Mutating a minibinder against S-adenosylmethionine decarboxylase

The target is the S-adenosylmethionine decarboxylase proenzyme of an unclassified Paenibacillus.

Target sequence: MQYSTFGRHTVVDVWGVDSSFLDNVDFLQLIMVNAAEKSSATVLSVIHKKFIPSGCSILVLLSESHLSIHTYPEEDFAAIDCYTCGKRVDPKIAIDYLVDILKPQKMYTKTLVRGSNEIVVLD

Starting binder: QANARRRSEAEMIPILRKILEEKLRELRESGEDGSSSSVYTVDDIRKLLRNLEEQERALAQQQQ

Modelled complex:
Amino acid sequence: MQYSTFGRHTVVDVWGVDSSFLDNVDFLQLIMVNAAEKSSATVLSVIHKKFIPSGCSILVLLSESHLSIHTYPEEDFAAIDCYTCGKRVDPKIAIDYLVDILKPQKMYTKTLVRGSNEIVVLD
Amino acid sequence: QANARRRSEAEMIPILRKILEEKLRELRESGEDGSSSSVYTVDDIRKLLRNLEEQERALAQQQQ
């Protein structure tokens, strides 16, 4: 049995991030693509939206599913999630890369295992 | 909260420059042998480096 519906979905809230970088879509997109590539995911396309007066959303479509970020520079906050199908690409690798760059003061994270009898929350 | 020290815009610039310079080197090396699967081109990274330099210059003017 080589195929499964197994996937890992990691969600992360990061607080206390420099607001100037959270409002810089070009740099965030670079870091997001780098994070995906470091996890050995294959980037298919990138979509972004810059909001008024501040903040942005970036969605990175992967062969393995997705990586996304939504920023709130006025709150020094971003919400990040990475979902990858299969066991080869671990979303934690992409998340760890981003967290290492952003250096938040606080972070909260959960990983969900999907594609079985139930959604399982890992700590 | 009590540890309110976070990276300022100025402190983030050298971190991002290092990342952009490393990416530029990787793209030039892999582009030579065709192994890169990155969505970024060399020119994309050069533009981002110029934008970062403009940001640094603007911060220096605020500190005068």

Every structure and effect described here comes from comparing computed models of the complex, not from measurement.

1. Judged against the starting binder, our first template, glutamate in place of Asn51 confers improved predicted binding. The asparagine, on the second helix, has no stable contact, while the glutamate lies near the target's Asp26, a like charge. The binder's Ile19 also loses touch with target Ile101. Neither change explains the gain, but this mutant becomes the template.

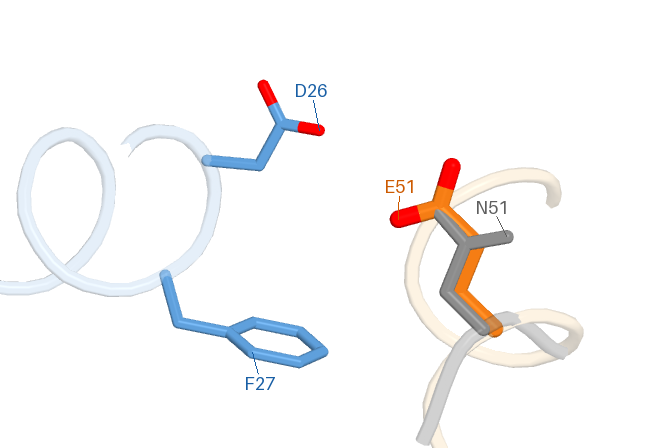
Glutamate in place of Asn51 near target Asp26 and Phe27, with the old side chain gray, the new one orange and target residues blue. In every panel, a dashed line is a polar contact in that particular model; the description keeps to bonds found in a majority of the models.

2. For histidine in place of Tyr40, the prediction is a large loss of affinity. This loop tyrosine rests against the target's Leu30 and Val33 and hydrogen-bonds to the Leu30 backbone. Histidine keeps the packing but not the bond, probably because it cannot match the reach of the phenolic hydroxyl. The binder's Ile19 also trades target Leu30 for Ile101. Tyrosine stays.

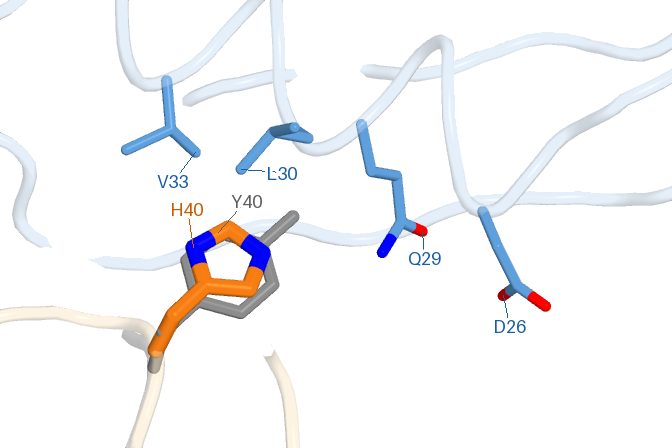
Histidine in place of Tyr40, with target Asp26, Gln29, Leu30 and Val33.

3. Putting histidine in place of Arg7 greatly loosens the modelled grip. From the first helix, arginine hydrogen-bonds to the backbone of the target's Asp100 and Ile101 and lies against Lys103 despite their shared charge. Histidine, presumably too short, holds nothing consistently. A new hydrogen bond from binder Ser38 to target Glu37 does not compensate, and the template stands.

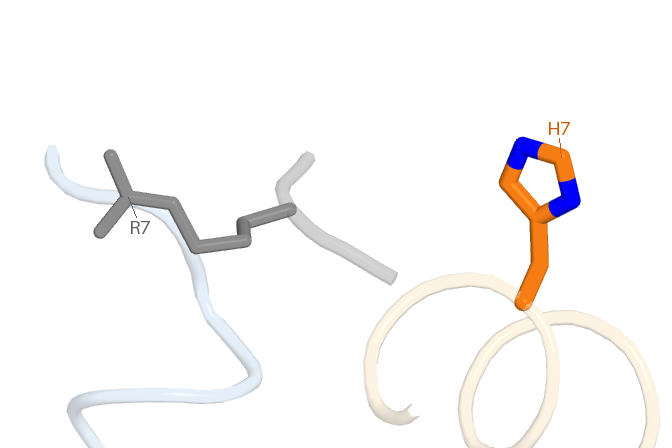
Histidine in place of Arg7, with the old binder laid onto the new pose and no target residue close enough to draw.

4. Compared with the template, histidine in place of Leu16 improves predicted binding. The leucine, on the first helix, contacts the target's Phe21 and Phe27; histidine touches only Phe27. However, the binder shifts, bringing its Ile15 onto target Phe27 and its Ile19 onto target Ile101. The benefit may come from this reseating more than from the imidazole itself. His16 joins Glu51 in the template.

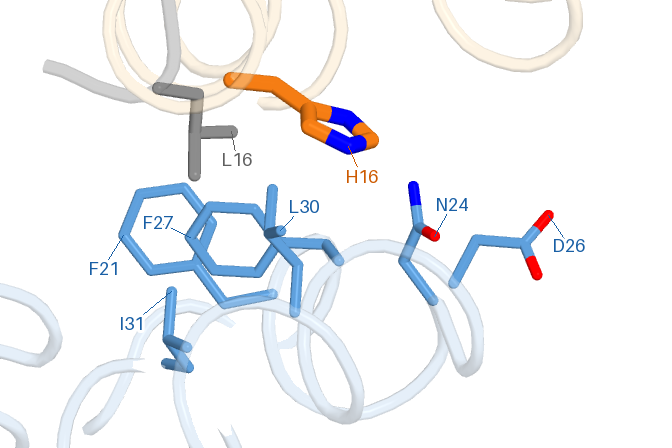
Histidine in place of Leu16, with target Phe21, Asn24, Asp26, Phe27, Leu30 and Ile31.

5. With arginine in place of Lys23, the computed outcome is a loss of affinity. This first-helix lysine lies against the target's Leu30, hydrogen-bonds to Asn34 and forms a salt bridge with Glu37. Arginine keeps the bridge but merely touches Asn34 and leaves Leu30, suggesting that the slimmer lysine fits better. The binder gains contacts with target Asp18 and Ser20, while its Leu48 and Glu51 part from target Asp26. Lysine is retained.

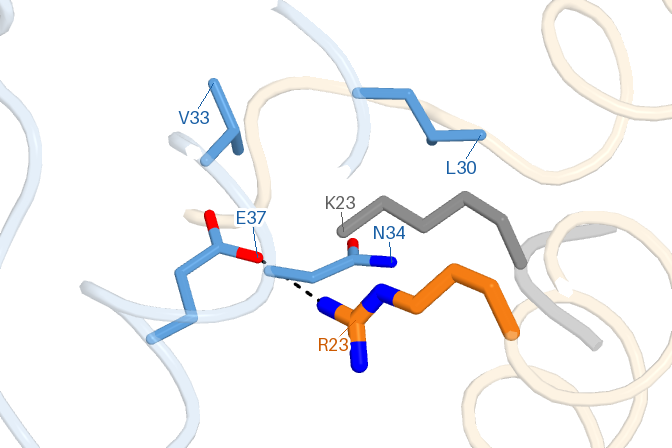
Arginine in place of Lys23, with target Leu30, Val33, Asn34 and Glu37.

6. Introducing proline in place of Ile19 sharply weakens the predicted hold on the target. Isoleucine fills a hydrophobic patch made by the target's Leu30, Ile31 and Ile101, whereas proline reaches just Phe27 and Leu30. Lacking an amide hydrogen, it probably strains the first helix as well. Added contacts with target Asp18 and Ser20 are not enough, and Ile19 remains.

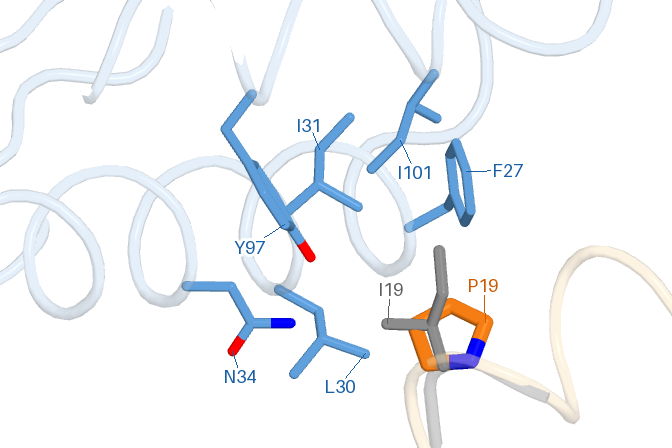
Proline in place of Ile19, with target Phe27, Leu30, Ile31, Asn34, Tyr97 and Ile101.

7. Against the template, glutamine in place of Glu51 makes essentially no difference to predicted binding. The neutral amide only grazes the target's Asp26, and removing the like-charge pairing brings no benefit. Negative charge therefore seems neither necessary nor costly here. The template keeps glutamate.

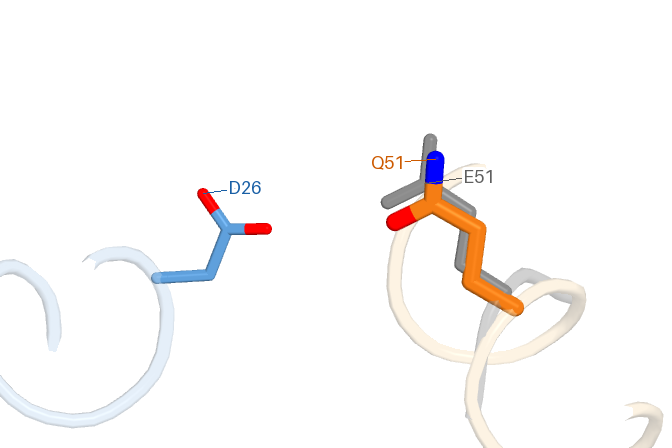
Glutamine in place of Glu51, with target Asp26.

8. For histidine in place of Leu20, a steep fall in affinity is expected. Both side chains extend from the first helix to the target's Leu30, but a flat, polar ring is probably a poorer partner for it than another leucine. The pose shifts, and binder Ile15 loses target Phe27 while binder Tyr40 settles against target Gln29. The mutation is dropped.

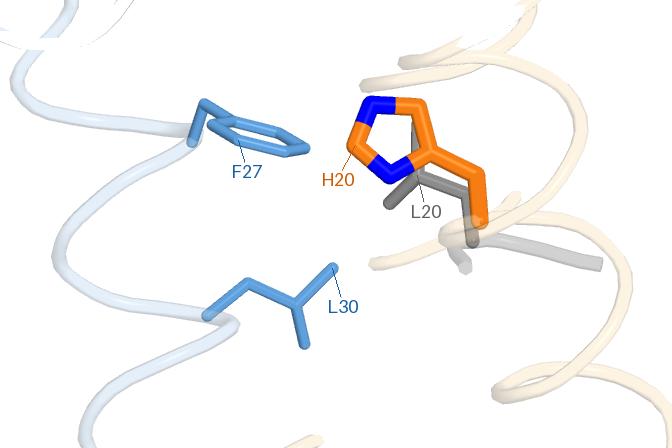
Histidine in place of Leu20, with target Phe27 and Leu30.

9. Setting lysine in place of Leu20 loosens the modelled grip. Lysine scarcely meets the target's Leu30, and again the binder moves and its Ile15 leaves target Phe27. Binder Arg6 and Arg7 gain salt bridges to target Asp76 and Asp18, respectively, which may soften the loss. Both replacements suggest that a nonpolar residue here keeps the helix seated, and leucine stays.

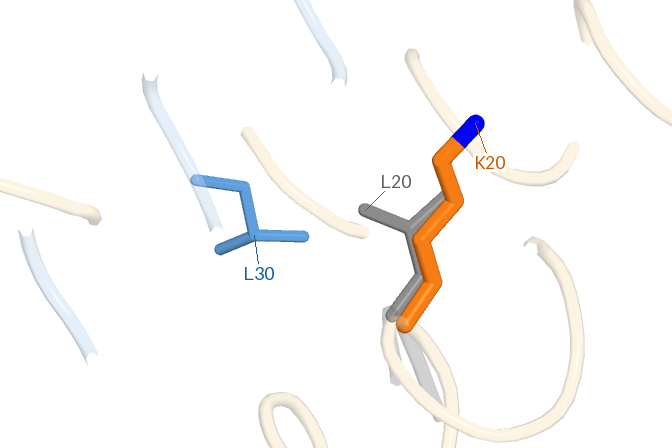
Lysine in place of Leu20, with target Leu30.

10. Relative to the template, proline in place of Lys23 greatly diminishes predicted binding. The mutant has no reliable pose, so its contacts cannot be interpreted. Proline cannot supply lysine's bonds to the target's Asn34 and Glu37, and it may also kink the helix. The template is unchanged.

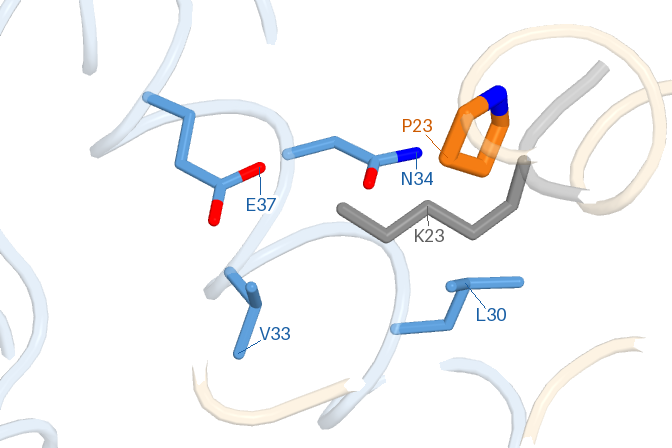
Proline in place of Lys23, with target Leu30, Val33, Asn34 and Glu37.

11. With methionine in place of Glu51, the forecast is lower affinity. Methionine leaves the target's Asp26 and finds no lasting partner. Binder Tyr40 loses a hydrogen bond to target Gln29, while the backbone of binder Val39 gains one to target Glu37. With glutamate and glutamine ahead of asparagine and methionine, this position seems to prefer a longer polar side chain, though the contacts do not show why. Glu51 stays.

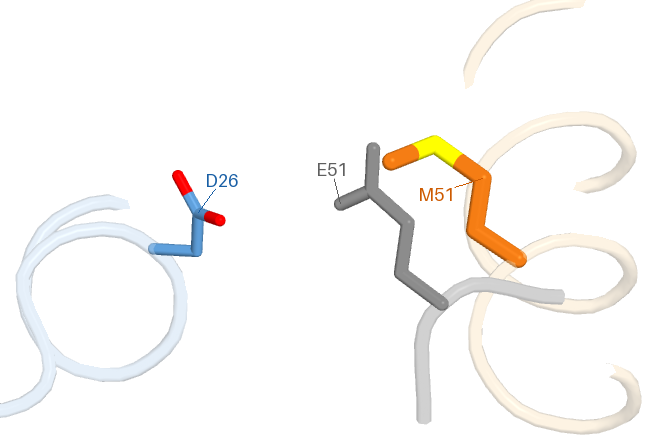
Methionine in place of Glu51, with target Asp26.

12. Placing aspartate in the loop instead of Ser38 leaves the predicted grip about the same. Serine only brushes the target's Glu37, and aspartate has no persistent contact, so there is apparently little to lose. Serine is kept.

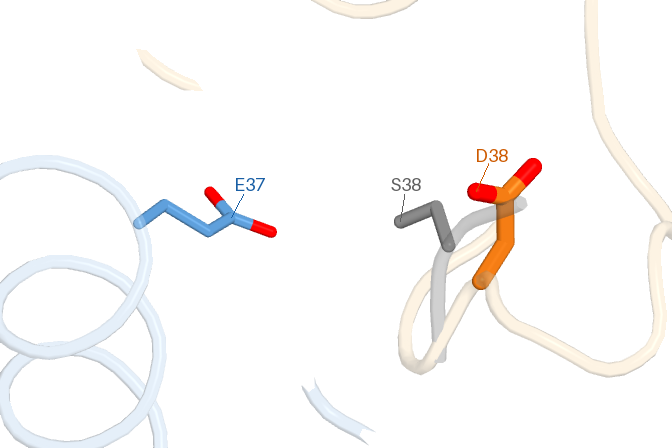
Aspartate in place of Ser38, with target Glu37.

13. Judged against the template, arginine in place of Glu11 confers better predicted binding. The glutamate, on the first helix, sits near the target's Asp18, and reversing its charge turns a likely repulsion into a salt bridge. Binder Ser8 also gains a hydrogen bond to the backbone of target Ser20, and binder Met12 closes against that same serine. The new charge pair plausibly draws this end of the helix in. Arg11 enters the template.

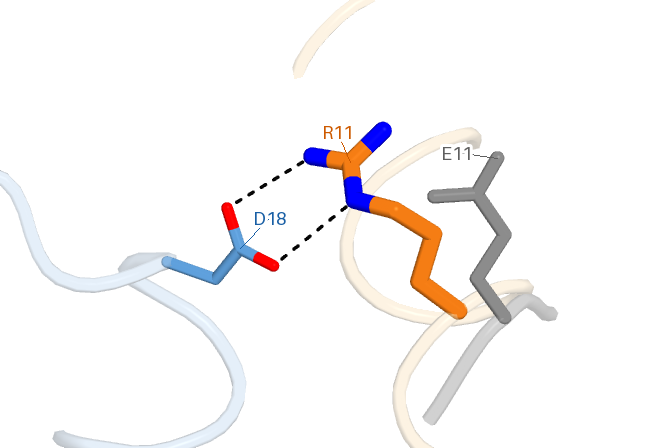
Arginine in place of Glu11, with target Asp18.

14. For alanine in place of Gln63, the prediction is no real change in affinity. Neither side chain engages the target from this far end of the second helix, so the indifference is unsurprising. The template keeps glutamine.

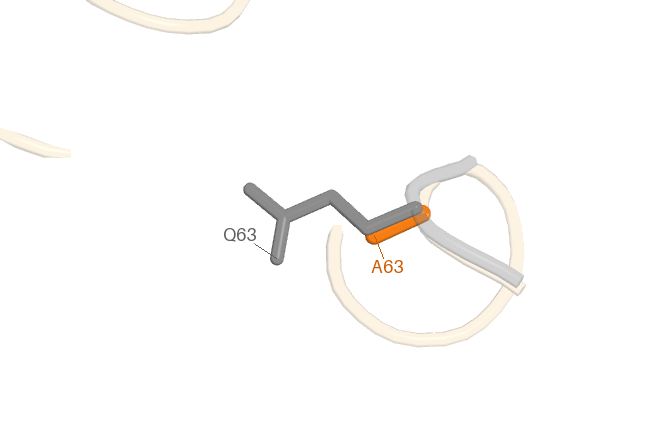
Alanine in place of Gln63, with no target residue close enough to draw.

15. Substituting lysine for Arg5 leaves the modelled hold much as it is. Near the start of the first helix, arginine forms a salt bridge with the target's Asp23, whereas lysine only skims target Ser20. The bridge seems to contribute little, perhaps because it is exposed to water. Arginine remains.

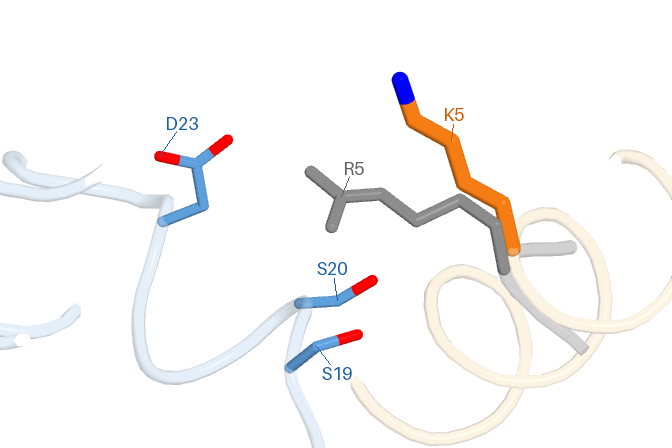
Lysine in place of Arg5, with target Ser19, Ser20 and Asp23.

16. Compared with the template, alanine in place of Gln61 has no appreciable effect on predicted binding. Neither residue makes regular contact with the target from the second helix. A hydrogen bond from the backbone of binder Glu9 to target Ser20 disappears at no evident cost. The mutation is not carried forward.

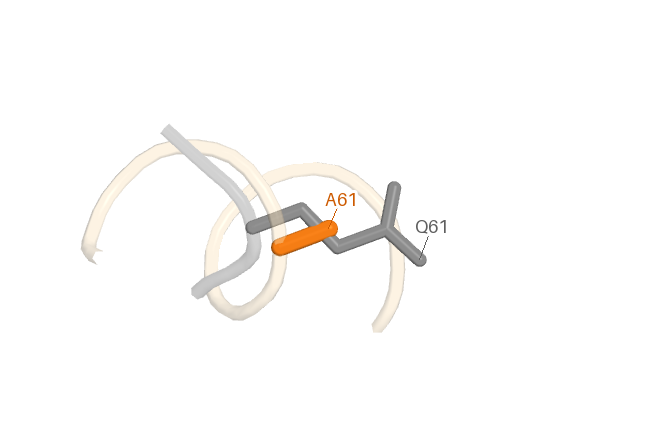
Alanine in place of Gln61, with no target residue close enough to draw.

The best design is the mutant from trial 13, carrying Arg11, His16 and Glu51. Its interface is modelled with confidence, and it is predicted to bind far better than the starting binder.

Final binder: QANARRRSEARMIPIHRKILEEKLRELRESGEDGSSSSVYTVDDIRKLLRELEEQERALAQQQQ

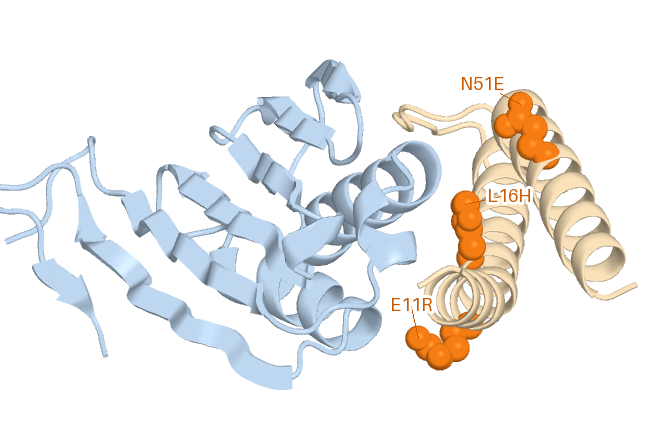
The final complex, with the target pale blue, the binder pale orange and the side chains that differ from the start as orange spheres.

The predictions favor a binder whose first helix covers the target's hydrophobic Phe21, Phe27, Leu30 and Ile101. In the final model, binder Met12, Ile15, Ile19 and Leu20 provide that cover, and the mutants support branched aliphatic side chains at binder positions 19 and 20. At binder position 16, histidine is preferred to leucine, possibly for the pose it allows.

Around this core, the models favor positive charge facing two of the target's acids: binder Arg11 opposite Asp18, and binder Lys23, rather than arginine, opposite Glu37 and Asn34. The binder's loop does best with Tyr40, which combines packing with hydrogen bonds to target Gln29 and the Leu30 backbone. Binder position 51 suits glutamate or glutamine. Arginine is also worth keeping at binder position 7, although it was tested in an earlier template and has no stable contact in the final model. Binder positions 5, 38, 61 and 63 each tolerate the one replacement tried.

What the predictions disfavor in the binder is proline at 19 or 23, polar or charged residues at 20, histidine at 7 or 40, methionine at 51, and an acid at 11 facing the target's Asp18.